# Variants of a minibinder against a Pyrus REM8-like protein

The target was the B3 domain-containing protein REM8-like from Pyrus.

Target sequence: MAAAVSPLTQFFKYLATGCTKRLRLPPAFCRNLSEKKPKTALIKSCLGYWDVKVGRSGDGKLAFEEGWEEFVKRNGLNEEDIVVFEHKGDMVFNAVAYDSGGCEKKYPPDSGKGLLKTTKWLTSAKLFKIKMAKTHGTIPARFARENGLHSISKLILNDPRGRLWPVSLGRWGSRVKAVDHRLAINTKGWYKFYASNSLKEGEVCLFKLKRMSRSISTAFMDVEITPRRSESAVGFEVF

Starting binder sequence: MLFEWIEQFKDENPELAALLKEARDQRRNIGRVSAAAVRRTIRKILKEASDTQTKKTPEEFLMIDRYLDGILQAAEAAEAQ

A model of the two together, with the target as the first chain:
Amino acid sequence: MAAAVSPLTQFFKYLATGCTKRLRLPPAFCRNLSEKKPKTALIKSCLGYWDVKVGRSGDGKLAFEEGWEEFVKRNGLNEEDIVVFEHKGDMVFNAVAYDSGGCEKKYPPDSGKGLLKTTKWLTSAKLFKIKMAKTHGTIPARFARENGLHSISKLILNDPRGRLWPVSLGRWGSRVKAVDHRLAINTKGWYKFYASNSLKEGEVCLFKLKRMSRSISTAFMDVEITPRRSESAVGFEVF
Amino acid sequence: MLFEWIEQFKDENPELAALLKEARDQRRNIGRVSAAAVRRTIRKILKEASDTQTKKTPEEFLMIDRYLDGILQAAEAAEAQ
């Protein structure tokens, strides 16, 4: 682990004048980024998820552009605030904001309620359930087809404690038509998620598709964990 | 604490080290320097650190930020006299 640690997975930005409309990413981050020409980023804060366009200057340096000002506004960020970003891979970031004195900005439970509507996701219409199996997590084929998930190589799972779990999607089945392949979460990534959430075989997890970004080949799912229940007592989907 | 940071940055980011030296000099002259001048120096420090990113962790920079804010508070208190 220590020998393989990426050079820069965290960085901070001071919001100087003009940085509320466009935010340049640190050159050190850009130099070590495996994706050479990212076009979008996803930023998660305690208030939700925002898509942000990524612009590129002639010298190859990157900046958050369209969508960044909305993030700033909706997260109550001001000039002189500091934002700490943690890169989770594929231009997915977790962001925590601090005031000019270095104290983490806290939000009342309801302060971001209107801001979360910017996700535009229909949570009740974009979900599936699976019964837990320790060795693999399989996305139902119909759900994958209807939501275009065959164009996606990664998932970010947001667990009930707000922890983000990046996992890879693998394809099984016929190599002739990609849409017919089964999608499964990579075994190592699935096991880490499974063990860290203390899941038991047979428990039911509800996966809610919250956001999909084809430009970074990533889908974002909130995961709710429901204790095992009697099948004989319930003849319908429970939500 | 400034001395340690100035030494750590002087080879890697000499402009940041110079700005930290300016803040050190301002701290030594609280009561003679304006709070506005201190604030301008702090803004330059935070912007330079943010724009160039060093190998310091965000936690270390937040510690620097808190220390510098303490200098500003002292300068503001001296002006309120």

All structures were predicted, and every outcome was computed from their interfaces rather than measured.

## Helix 3 and the adjoining loop

The first edit, Lys55Pro, replaced a binder loop residue that had no consistent contact with the target. The variant was far superior by the score and became the incumbent, the design on which further edits were made. Pro55 lay against target Phe12, and the surrounding packing rearranged: binder Lys47, Pro58 and Phe61 gained target Tyr14, Phe12 and Ile82, respectively, while Ser50 lost Phe12 and Pro58 lost Phe11. Proline restricts the backbone and may have helped position both flanking helices.

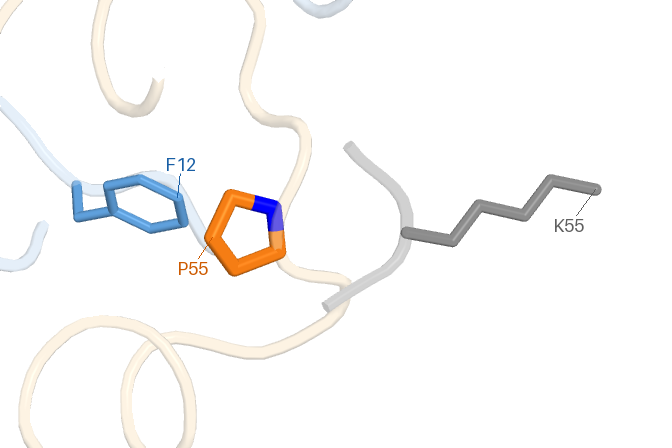
Lys55Pro beside target Phe12, with the old binder laid onto the new pose, the old side chain gray, the new one orange and the target blue. Here and below, any dashes link polar atoms that lie close in one sampled model; the text goes by what most predictions agree on, which may be fewer bonds.

Binder Arg43, in helix 3, packed against target Glu80 and formed a salt bridge with it. Arg43Phe was predicted to weaken binding and was not kept. The ring reached target Tyr14 and Ala16, binder Lys47 left Tyr14, and binder Arg39 took over the salt bridge. The new arrangement apparently did not make up for the original one.

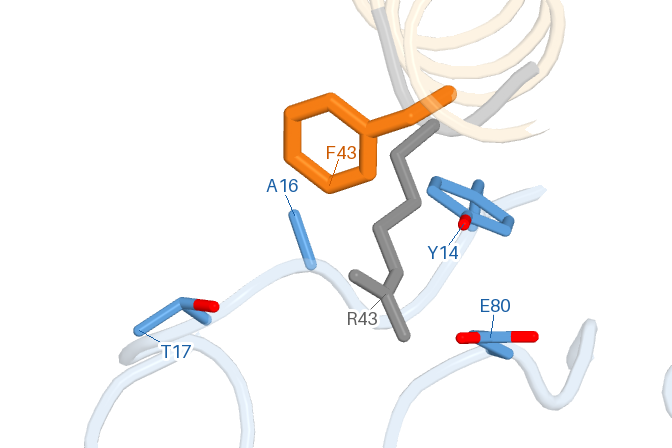
Arg43Phe with target Tyr14, Ala16, Thr17 and Glu80.

## Helix 4 and the end of helix 3

Asp69Ser altered a helix 4 residue that rested against target Gly101. Predicted affinity increased, and the edit was carried forward. Ser69 formed a hydrogen bond to the backbone of target Ser100, suggesting that a small, neutral side chain suited this target loop better than a carboxylate.

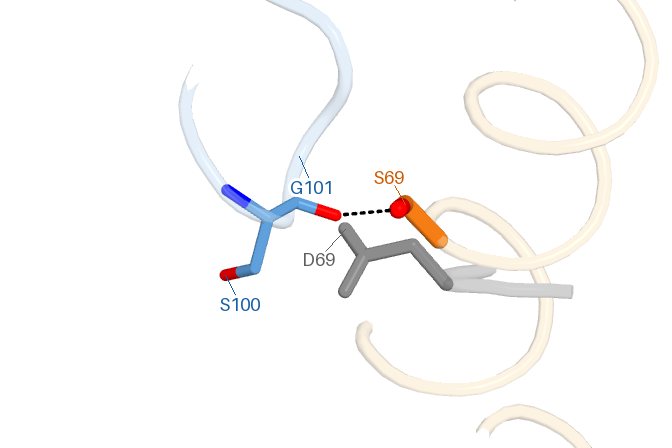
Asp69Ser beside target Ser100 and Gly101.

Phe61Tyr added a hydroxyl to the helix 4 ring that contacted target strand residues Phe12 and Ile82. By the model, this variant was far less likely to bind than the incumbent. Tyr61 retained both partners, and binder Lys47 gained target Ala16, so the contacts did not explain the decline. One possibility was the cost of burying a polar group among nonpolar side chains.

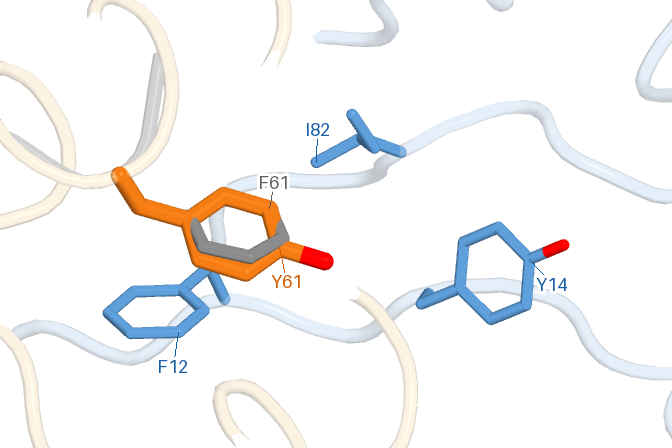
Phe61Tyr among target Phe12, Tyr14 and Ile82.

Asp51Trp changed a helix 3 residue that had formed a salt bridge with target Lys13 in the starting design but only grazed it in the incumbent. The edit was predicted to be strongly deleterious. Trp51 reached target Arg24, Pro27 and Lys61, and binder Arg39 paired with target Glu80, while binder Arg66 lost its packing against target Gly102. The bulky ring may have been a poor match for a basic patch better suited to aspartate.

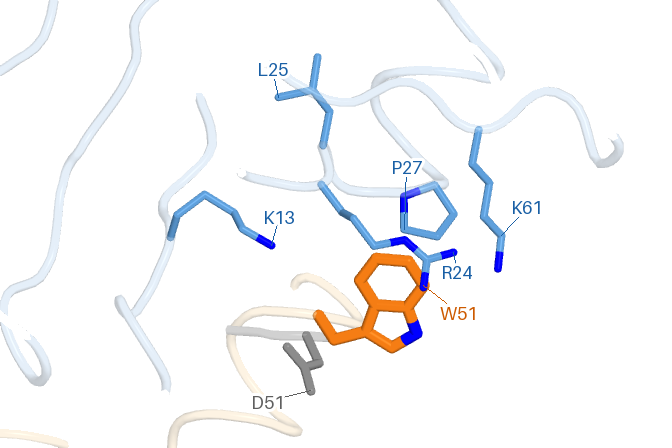
Asp51Trp with target Lys13, Arg24, Leu25, Pro27 and Lys61.

In helix 4, Leu62 sat against target Ile82 and Tyr98. With Leu62Met, predicted affinity decreased. Methionine kept only Tyr98, and hydrogen bonds to the target backbone disappeared, from binder Ser50 to Phe12 and from binder Asp65 and Arg66 to Gly102. Branched leucine probably seated the helix better than the more flexible methionine.

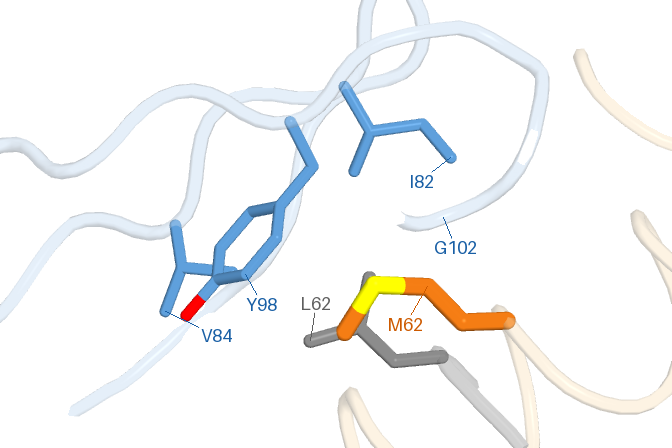
Leu62Met with target Ile82, Val84, Tyr98 and Gly102.

## Along the target backbone

Leu46Lys placed a charge in helix 3 where leucine had touched target Tyr14. The edit was predicted to be neutral, and the incumbent stood. Lys46 still met Tyr14 and added a hydrogen bond to the backbone of target Ser100. Binder Ala49 gained packing against target Phe12, whereas Ser50 lost its bond to that residue's backbone. The hydrocarbon stem of lysine plausibly stood in for leucine.

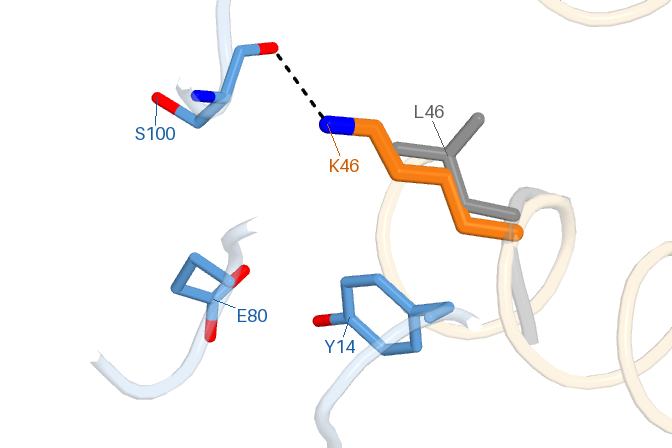
Leu46Lys near target Tyr14, Glu80 and Ser100.

Arg66Met removed a helix 4 arginine that lay against target Gly102 and hydrogen-bonded to its backbone. The variant was inferior by the score. Met66 merely brushed target Gly101, and binder Asp65 also lost its bond to Gly102. The likely cost was the loss of arginine's hydrogen-bond donors, which the methionine side chain could not replace.

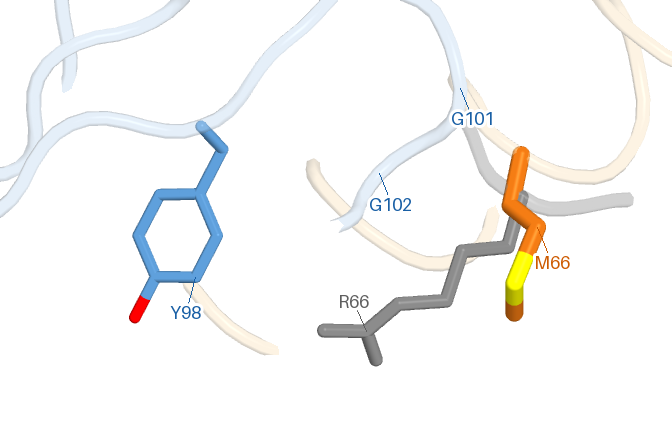
Arg66Met with target Tyr98, Gly101 and Gly102.

From the binder loop, Gln53 contacted target Phe11, Phe12 and Pro26 and hydrogen-bonded to the Phe12 backbone. Gln53Trp was predicted to weaken binding greatly. The variant could not be placed reliably on the target, so its contacts were unknown. Tryptophan may have been too large for the site and unable to reproduce the amide's bond.

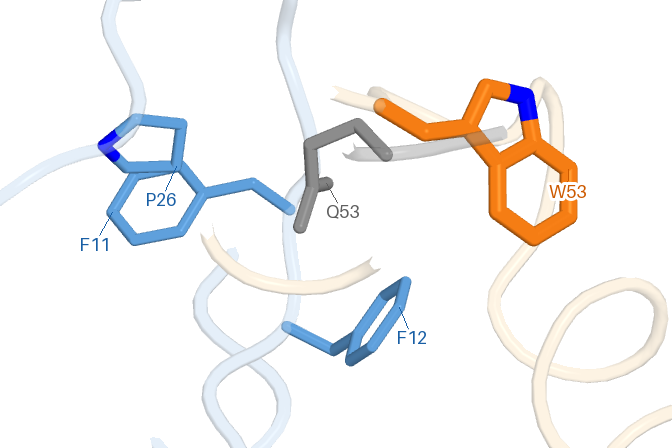
Gln53Trp with target Phe11, Phe12 and Pro26.

Asp65Ala shortened a helix 4 residue that touched target Ile82 and bonded to the backbone of target Gly102. The edit was predicted to be beneficial and joined Lys55Pro/Asp69Ser in the incumbent. Ala65 only skimmed Ile82 and the target loop from Ser100 to Gly102. Binder Lys47 gained target Ala16 and binder Leu62 gained Gly102, although Ser50 and Ser69 lost their bonds to target Phe12 and Ser100, respectively. Removing a charge from beside nonpolar Ile82 may have outweighed the lost hydrogen bonds.

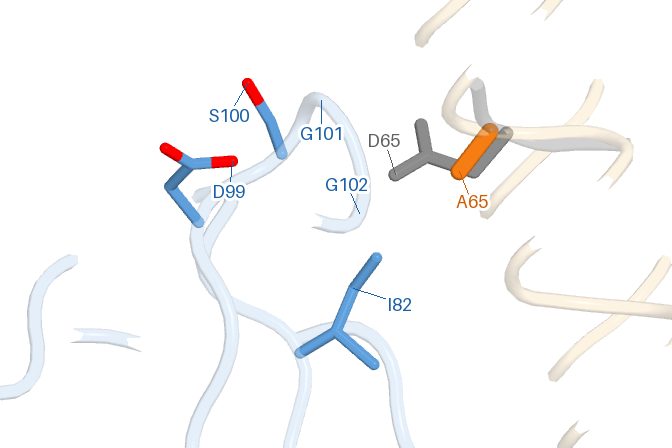
Asp65Ala with target Ile82 and the stretch from Asp99 to Gly102.

## The start of helix 4 and the target strands

Glu59Leu introduced a nonpolar side chain at a binder position in marginal contact with target Gln10. Predicted affinity was essentially unchanged, and the edit was not retained. Leu59 found no lasting partner, and binder Arg66 stopped packing against target Gly102. The position appeared too peripheral to reward hydrophobicity.

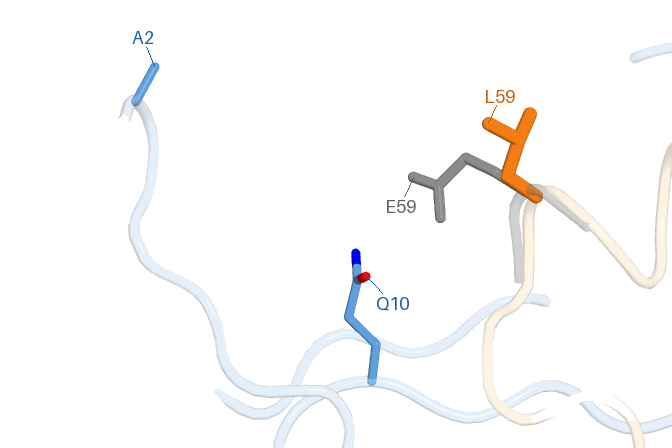
Glu59Leu near target Ala2 and Gln10.

Binder Pro58 nestled against target Gln10, Phe12 and Val84. The Pro58Gln variant was far inferior by the score. Glutamine kept Phe12 and bonded to the Gln10 backbone but gave up the packing against Gln10 and Val84, while binder Leu62 lost target Gly102. The hydrogen bond seemed a poor substitute for the fit and rigidity of the proline ring.

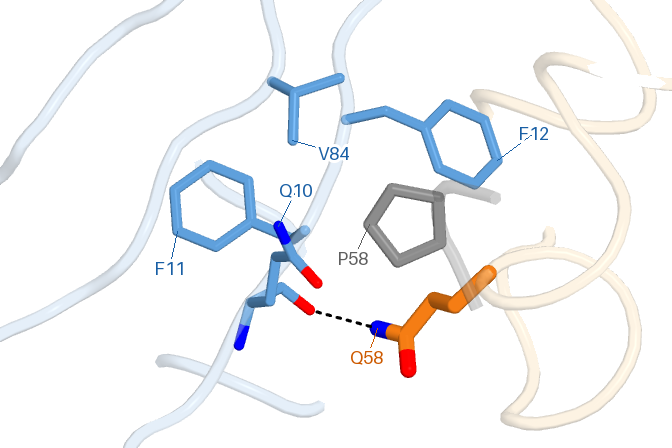
Pro58Gln among target Gln10, Phe11, Phe12 and Val84.

Glu59Lys reversed the charge of the binder glutamate that lightly touched target Gln10. By the model, the variant was about as likely to bind as the incumbent, which stayed in place. Like leucine, lysine made no persistent contact, suggesting that charge mattered little here.

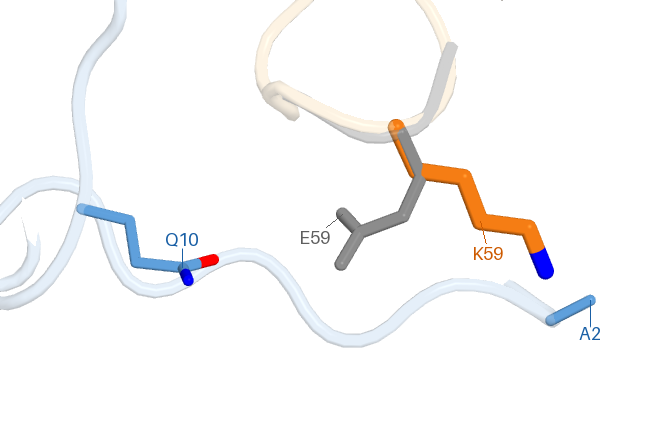
Glu59Lys near target Ala2 and Gln10.

Phe61Trp enlarged the binder ring that spanned target Phe12 and Ile82. Predicted affinity decreased sharply. Trp61 held on to Phe12 but lost Ile82, perhaps because the larger indole could not settle against both.

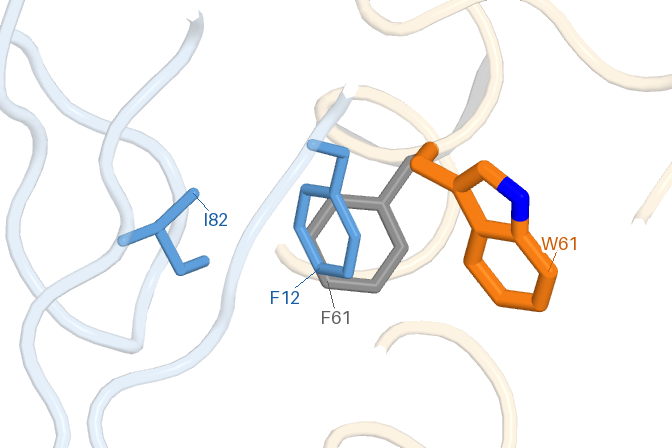
Phe61Trp beside target Phe12 and Ile82.

Phe61Val instead put a small, branched side chain in place of the ring contacting target Phe12 and Ile82. This edit was predicted to be strongly deleterious. The binder shifted on the target, Val61 met target Gln10, Phe11 and Phe12, and binder Pro58 parted from Phe12. Since smaller, larger and more polar replacements all fared badly, the site probably favored both the shape and the nonpolar character of phenylalanine.

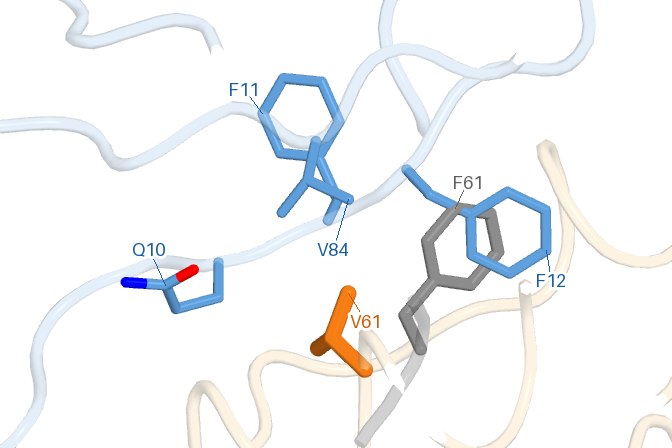
Phe61Val with target Gln10, Phe11, Phe12 and Val84, the old binder laid onto the new pose.

## The interface as a whole

The best design was Lys55Pro/Asp65Ala/Asp69Ser. It was far superior to the start by the score, and its interface was predicted with confidence.

Final binder sequence: MLFEWIEQFKDENPELAALLKEARDQRRNIGRVSAAAVRRTIRKILKEASDTQTPKTPEEFLMIARYLSGILQAAEAAEAQ

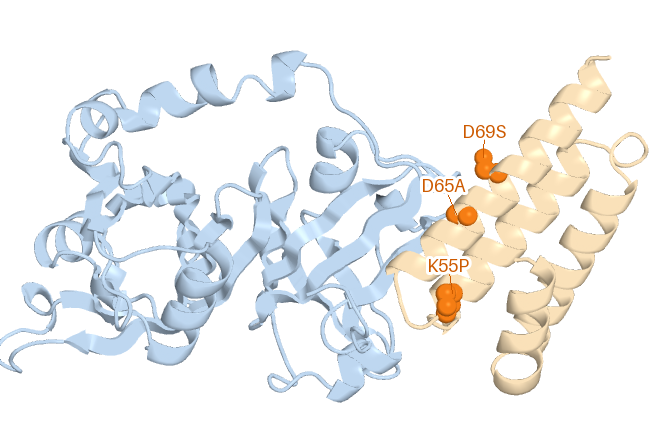
The final complex, with the target pale blue, the binder pale orange and the Lys55Pro/Asp65Ala/Asp69Ser side chains as orange spheres.

The predictions favored a closely fitted nonpolar core, with binder Pro58, Phe61 and Leu62 covering target strand residues Phe12, Ile82, Val84 and Tyr98. Around it, binder Ser50, Gln53 and Arg66 bonded to the target backbone at Tyr14, Phe12 and Gly102, respectively, and Arg43 paired with target Glu80. Target Tyr14 was covered by binder Lys47 and by either leucine or lysine at position 46.

The model also preferred small, uncharged side chains at binder positions 65 and 69, facing the target's Ser100 to Gly102 loop. It preferred proline at 55, possibly for loop shape, since its Phe12 contact did not persist in the final design. Position 59 tolerated acidic, basic and nonpolar residues alike. By these predictions, a binder should avoid tryptophan at 51 or 53, the loss of arginine at 43 or 66, and reshaping of the core, where even conservative edits were unfavorable.